The target is a helix-turn-helix domain-containing protein from bacteria, possibly one domain of a longer chain; domains of this family commonly bind DNA.

Target sequence: MEVTLLDINMSNINDVERWISLEEIAKHVGCSKDTIRAWIKKGTIPYHKVGRMYKFKISEVDAWIESGQSADADK

The site combines helix residues (Lys27, His28, Val29, Trp39, Lys42, Asp62, Trp64, Ile65, Glu66) with loop residues (Gly30, Cys31, Thr44, Ser67, Gly68). Val29, Trp39, Trp64 and Ile65 offer nonpolar surface, while Asp62 and Glu66 bring negative charge.

The binder is a nanobody, a single antibody domain that reaches its target mainly through three loops, CDR1 to CDR3.

Starting binder sequence: DVQLVESGGGVVQPGGSLRLSCVASGYSSSFIGIGWYRQAPGKEREKVAHILVSGAKNYADSAKGRFTISRDESKNTVYLQMNSLRPEDTAAYYCRAFDGRDGKVYWGQGTLVTVSS

Predicted structure:
Amino acid sequence: MEVTLLDINMSNINDVERWISLEEIAKHVGCSKDTIRAWIKKGTIPYHKVGRMYKFKISEVDAWIESGQSADADK
Amino acid sequence: DVQLVESGGGVVQPGGSLRLSCVASGYSSSFIGIGWYRQAPGKEREKVAHILVSGAKNYADSAKGRFTISRDESKNTVYLQMNSLRPEDTAAYYCRAFDGRDGKVYWGQGTLVTVSS
């Protein structure tokens, strides 16, 4: 049952990625919520702000993990 | 300091299997992902797979269905099981660790995989 309000009018939801909570992204990564908050403050983890809440796309966080800079370039 | 040591590469015939190992040491709790990348001669280095601290896995399209990434937390080791190997899988395979605190990555020295008859 994957009906959405917008509905792209499609049962096929392949092109729509759910925005998840800070708690959910912490579980996806395997770290604490406070760690995610620290990374938000540093501006390192990609996030979206909706009102007072932080929201995340798993695809963006995974891409961030894949895009990291080599440590030898900065050290 | 962070060290990543790969092993398990070698020469194998098409259709064969190899299991790569990456032993990680000297890392902190901010290391949230370890993965495998590969670089074939004349090509850019590309992702094969990664696994997060949570156990969440992500595979490149070229690896899905043939390769499996896994982690043994007790040994600080990440594995890549490679089945149904093809000549185009020939490459140097590198272990890569990602530090979520600052977005920096660390690389191992690589292990060579050659798939040929």

Numbering runs sequentially along each chain. Structures and outcomes alike are computed here, not measured, and whether any design really binds is unknown.

In the starting model, binder Ile32 in CDR1 lies against Val29, Trp39, Trp64 and Ile65 of the target. Framework Lys47 forms a salt bridge with target Glu66, which His50 in CDR2 also contacts. The rest of CDR2 and CDR3 supply most of the remaining contacts. Each step below is compared with the current lead, the best design so far.

Step 1: Val53 to Ala and Ser54 to Asp

Both substitutions fall in CDR2. Val53 packs against target Gly30 and shares a backbone-to-backbone hydrogen bond with Val29. Ser54 uses its side chain to hydrogen-bond the backbone of His28, and its own backbone to bond that of Val29. The pair scores far below the current lead, which stays unchanged. The model offers no reliable placement for either new residue. Asp54 adds a negative charge, which may suit this spot poorly, but the two effects cannot be separated.

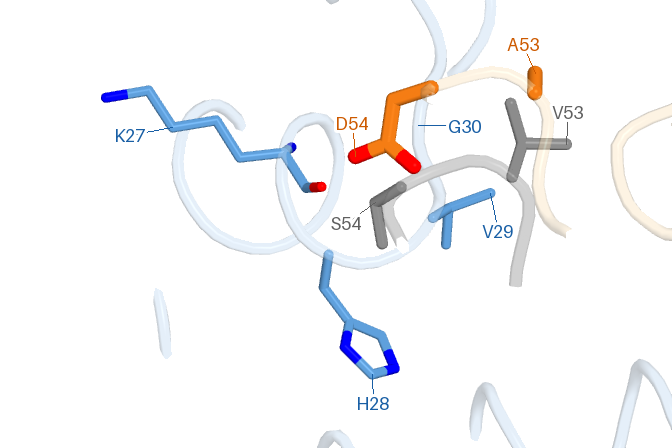
Val53 to Ala and Ser54 to Asp beside target Lys27, His28, Val29 and Gly30; old side chains are gray, new ones orange and target residues blue. The close-ups each come from a single predicted structure, whose polar contacts are dashed; the text goes by what most predictions agree on, which may be fewer bonds.

Step 2: Arg96 to Asp and Phe98 to Met

Both residues sit in CDR3. The Arg96 side chain hydrogen-bonds the backbone of target Ile65 and Glu66 and packs on Glu66; Phe98 covers Trp64, Ile65 and Gly68. The predicted effect is strongly negative, so neither substitution is kept. The new contacts cannot be read with confidence. Swapping a positive for a negative charge beside Glu66 probably contributes, though Met98 may too.

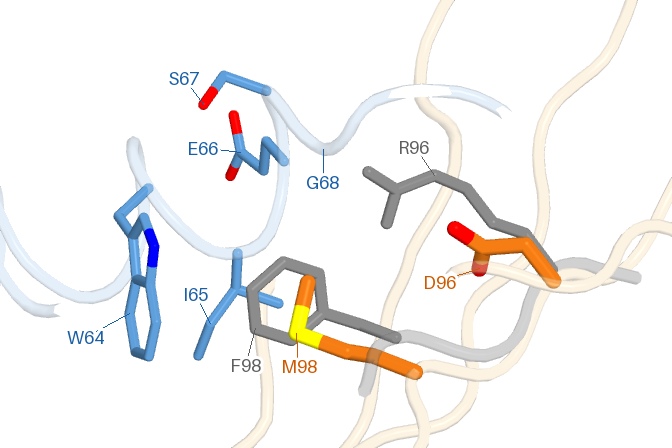
Arg96 to Asp and Phe98 to Met, laid onto the earlier design's pose, near target Trp64, Ile65, Glu66, Ser67 and Gly68.

Step 3: Leu52 to Trp and Ser54 to Thr

In CDR2, Leu52 packs on target His28 and Ile65, while Ser54 keeps its hydrogen bonds to His28 and Val29. Together the substitutions are predicted to be very harmful, and the current lead stands. No dependable pose emerges for Trp52 or Thr54. Both side chains are larger than those they replace, so crowding is a plausible cause, with the blame unassigned.

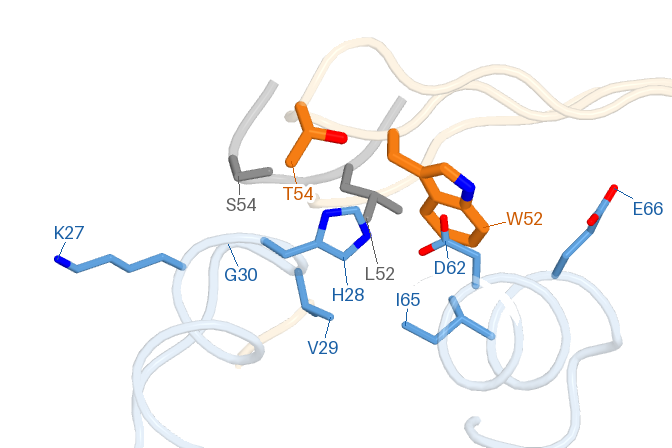
Leu52 to Trp and Ser54 to Thr, with target Lys27, His28, Val29, Gly30, Asp62, Ile65 and Glu66.

Step 4: Asn58 to Asp

Asn58, at the far end of CDR2, hydrogen-bonds target Asp62. The substitution is expected to hurt, plainly though not as severely as the earlier pairs, and it is not adopted. Asp58 now lies close to Glu66, a residue of the same charge. Repulsion probably explains the loss, since neutral Asn avoids it.

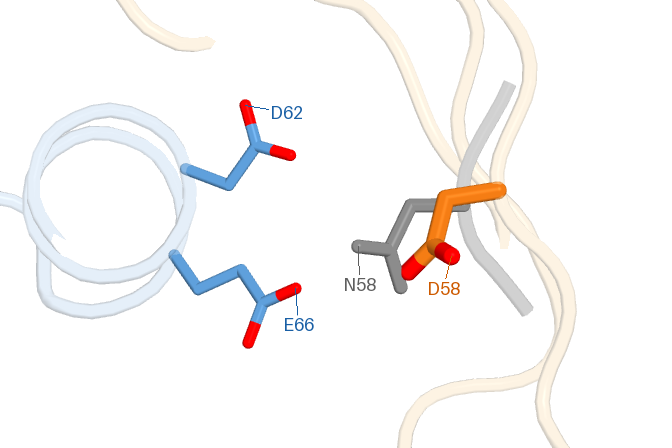
Asn58 to Asp near target Asp62 and Glu66.

Step 5: Phe31 to Ile

Phe31 is in CDR1 and makes no steady contact with the target. The substitution is predicted to be helpful, and Ile31 enters the current lead. Ile31 makes no steady contact either, so the interface does not explain the gain.

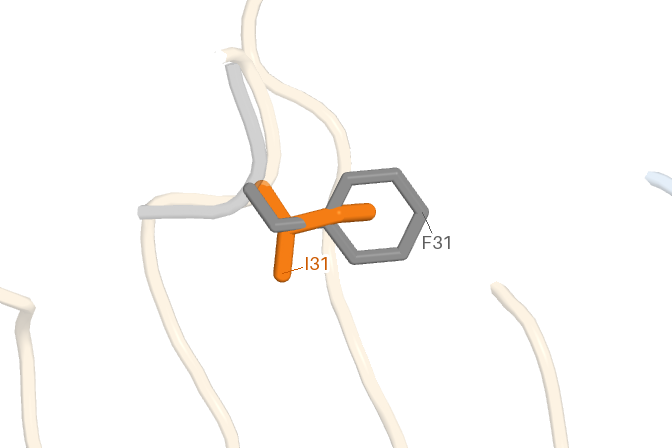
Phe31 to Ile in CDR1, with no target residue close enough to be drawn.

Step 6: Arg96 to Met

Here Arg96 is changed alone, starting from its hydrogen bonds to the backbone of target Ile65 and Glu66 and its packing on Glu66. The modelled interaction gets much weaker, and Arg96 is retained. Met96 only grazes Ile65 and Glu66. Binder His50 gains a hydrogen bond to Glu66, and the backbone of Gly100 gains one to Trp39, yet these do not compensate. Met has neither the positive charge nor the hydrogen-bonding groups of Arg, which likely matters beside Glu66.

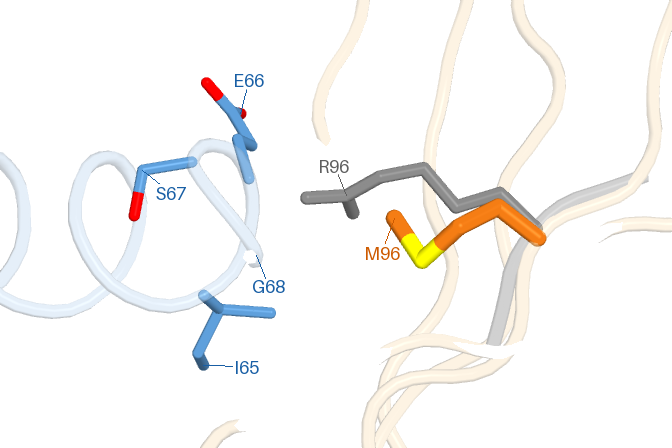
Arg96 to Met near target Ile65, Glu66, Ser67 and Gly68.

Step 7: Leu52 to Gly and Phe98 to Leu

Leu52 packs on target His28 and Ile65; Phe98 packs on Trp64, Ile65 and Gly68. The double variant scores far below the current lead and is set aside. Neither new residue has a well-defined position in the model. Both substitutions remove nonpolar bulk, a likely cost on this surface, but their shares remain unknown.

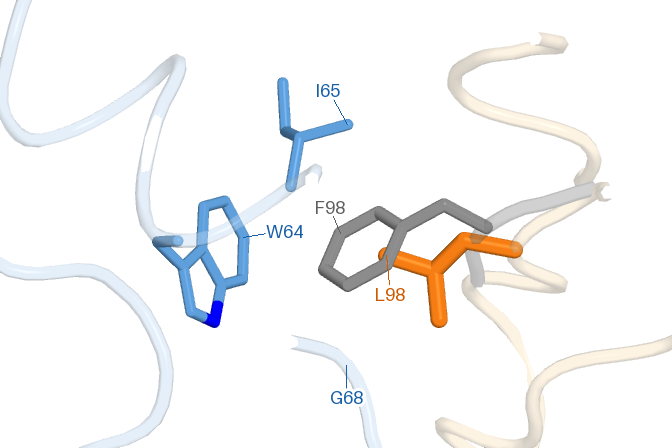
Phe98 to Leu, laid onto the earlier design's pose, near target Trp64, Ile65 and Gly68.

Step 8: Gly103 to Leu and Val105 to Tyr

In CDR3, Gly103 shares a backbone-to-backbone hydrogen bond with target Gln69. Val105 packs on Gly68, Gln69 and Ser70 and has backbone hydrogen bonds with Gln69 and Ala71. The predicted effect is positive, and both substitutions join the current lead. Leu103 now packs on Trp39, Thr44 and Trp64. The Tyr105 side chain hydrogen-bonds the backbone of Trp64, Ile65 and Gly68, and packs on Ile65, Gly68 and Ser70. Elsewhere, Asn58 gains a hydrogen bond to Glu66 and Gly100 a backbone one to Trp39, while Ile32 loses Trp64 and Ile65. Added nonpolar and aromatic surface probably helps, but the pair shares the credit.

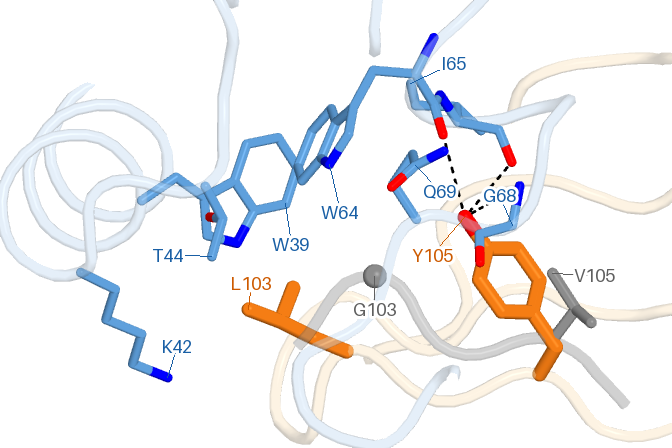
Gly103 to Leu and Val105 to Tyr, with target Trp39, Lys42, Thr44, Trp64, Ile65, Gly68 and Gln69.

Step 9: Ser54 to Leu

Ser54 still hydrogen-bonds His28 and Val29, and now also packs on Val29. Replacing it alone is predicted to be very harmful, so Ser54 stays. The model does not settle Leu54 into a clear position. Leu is bulkier and its side chain cannot hydrogen-bond, so losing the link to the His28 backbone is a likely cause.

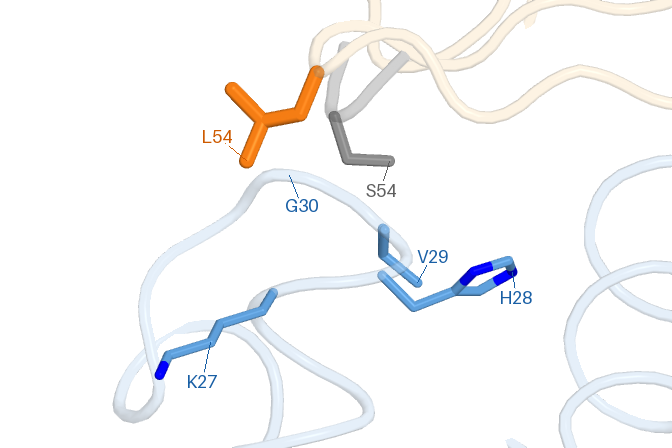
Ser54 to Leu beside target Lys27, His28, Val29 and Gly30.

Step 10: Asn58 to His

In the current lead, Asn58 hydrogen-bonds and packs on target Glu66. The modelled interaction becomes far weaker with His, and Asn58 remains. His58 hydrogen-bonds and packs on Asp62 instead, giving up Glu66. That trade looks modest, so the contacts alone do not account for so large a drop.

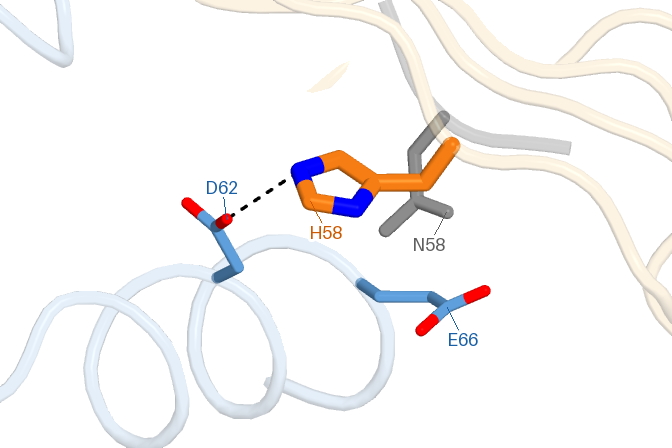
Asn58 to His near target Asp62 and Glu66.

Step 11: Ala56 to Ile and Leu103 to Ile

Ala56 in CDR2 makes only marginal contact with target His28, whereas Leu103 packs on Trp39, Thr44 and Trp64. This pair scores above the current lead, and both substitutions are carried forward. Ile56 now packs on His28, and Ile103 keeps the same three partners as Leu103. The larger nonpolar side chain at 56 may help, but neither change was tested alone.

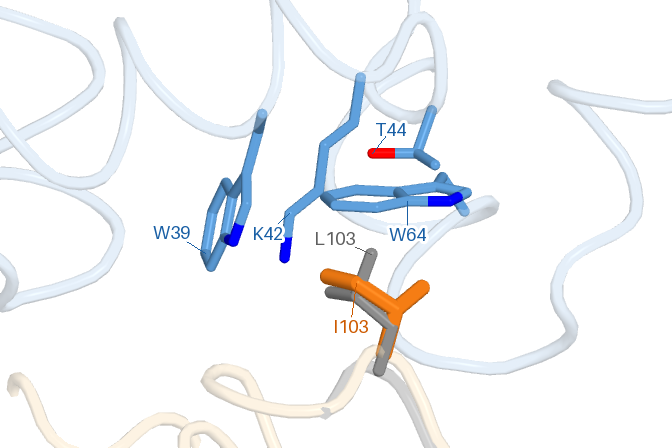
Leu103 to Ile against target Trp39, Lys42, Thr44 and Trp64.

Step 12: Gly100 to Leu and Tyr105 to Leu

The backbone of Gly100 hydrogen-bonds target Trp39. The Tyr105 side chain hydrogen-bonds the backbone of Trp64 and packs on Gly68. The combination is expected to hurt badly, leaving the current lead as it was. Both new residues are poorly resolved in the model. Leu105 cannot make Tyr's side-chain hydrogen bond, and Leu100 adds bulk; either could be responsible.

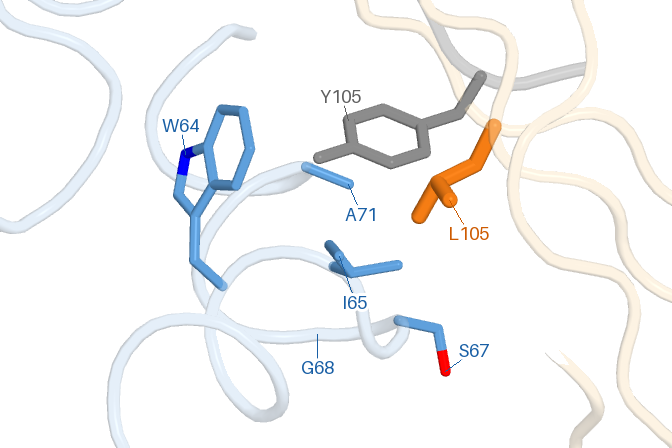
Tyr105 to Leu near target Trp64, Ile65, Ser67, Gly68 and Ala71.

Step 13: Phe98 to Tyr

Phe98 packs on target Trp64 and Ile65. Tyr keeps the aromatic ring and adds a hydroxyl. The predicted effect is strongly negative, and Phe98 is kept. Tyr98 has no trustworthy placement. The likeliest reason is that a polar group is unwelcome in this nonpolar contact.

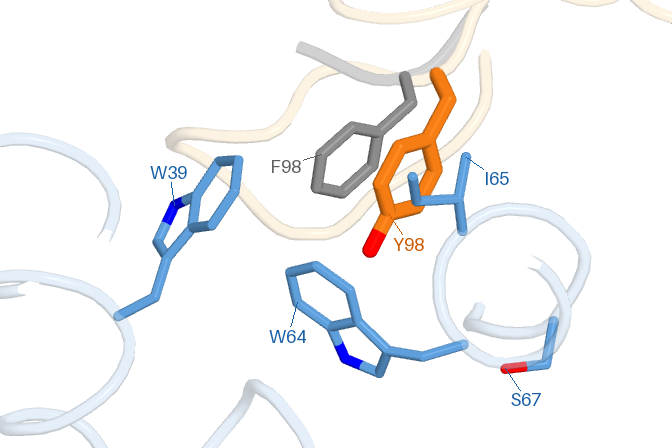
Phe98 to Tyr near target Trp39, Trp64, Ile65 and Ser67.

Step 14: Arg96 to Phe and Phe98 to Leu

Arg96 hydrogen-bonds the backbone of target Glu66 through its side chain, next to Phe98 on Trp64 and Ile65. Far below the current lead is where this pair scores, and it goes no further. The new contacts are again uncertain. Phe96 lacks the charge and hydrogen bonding of Arg, a probable part of the loss, though Leu98 may add to it.

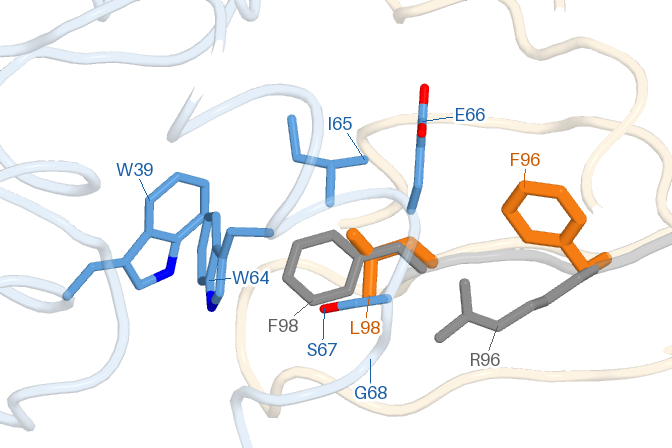
Arg96 to Phe and Phe98 to Leu, with target Trp39, Trp64, Ile65, Glu66, Ser67 and Gly68.

Step 15: Gly100 to Leu

This substitution now stands alone, at the CDR3 position whose backbone hydrogen-bonds target Trp39. It is predicted to be very harmful, and Gly100 stays. Leu100 finds no clear pose. Gly has no side chain, so the added bulk probably disturbs the loop or its contact.

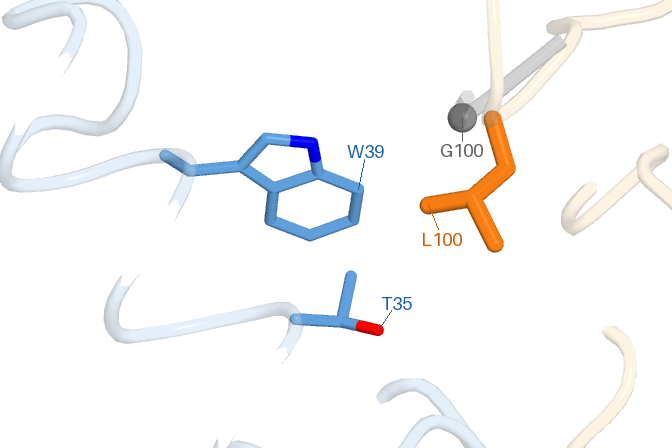
Gly100 to Leu near target Thr35 and Trp39.

Step 16: Leu52 to Phe and Val53 to Ala

Leu52 packs on target His28 and Ile65, and Val53 on Gly30. The pair is predicted to be harmless, scoring about level with the current lead, which is not replaced. Phe52 packs on Val29, Asp62 and Ile65. Ala53 keeps Gly30 and gains a backbone-to-backbone hydrogen bond with Val29, while Ser54 loses its packing there. Gains and losses may roughly cancel.

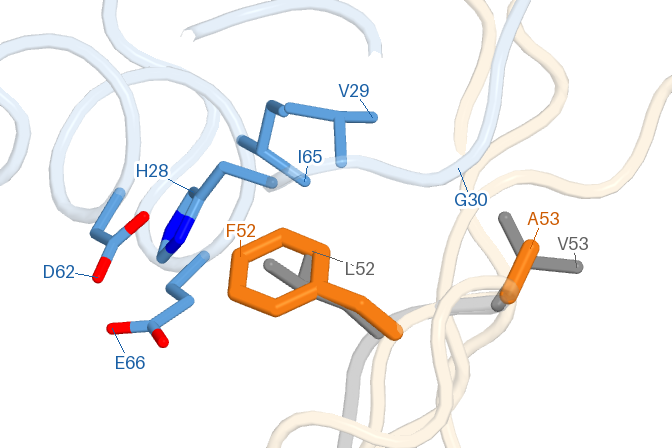
Leu52 to Phe and Val53 to Ala, with target His28, Val29, Gly30, Asp62, Ile65 and Glu66.

The final design

The overall best is the lead from step 11, with Ile31, Ile56, Ile103 and Tyr105. It is predicted to be far better than the starting design.

Final binder sequence: DVQLVESGGGVVQPGGSLRLSCVASGYSSSIIGIGWYRQAPGKEREKVAHILVSGIKNYADSAKGRFTISRDESKNTVYLQMNSLRPEDTAAYYCRAFDGRDIKYYWGQGTLVTVSS

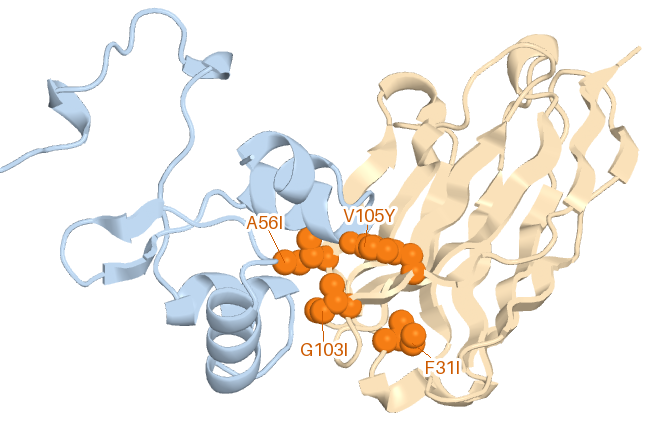
The whole final complex, with the target pale blue, the binder pale orange and the side chains that differ from the start as orange spheres.

What this target wants from a binder

The predictions favor a nonpolar centre bordered by precise polar contacts. Phe98 belongs against Trp64 and Ile65: Tyr alone is strongly disfavored, and Leu and Met fail only in pairs, so their own effects are less certain. Position 103 favors a branched nonpolar side chain facing Trp39, Thr44 and Trp64, and position 105 favors Tyr, though both gains came in combinations.

Near Glu66, position 96 calls for Arg, with its positive charge and hydrogen bonding; Met alone costs much, and Asp and Phe do badly in pairs. Position 58 favors neutral Asn over Asp or His. Position 54 favors small, polar Ser; Leu alone is very unfavorable, while Asp and Thr were tried only with partners.

Position 100 should remain Gly. Position 52 appears to accept Leu or Phe, the latter seen only with Ala53, while its Trp and Gly variants failed in company. Ile56 may add useful contact with His28, and Ile31 helps for reasons the interface does not show. Above all, the predictions advise against negative charge near Glu66, polar groups at position 98 and added bulk at positions 54 and 100.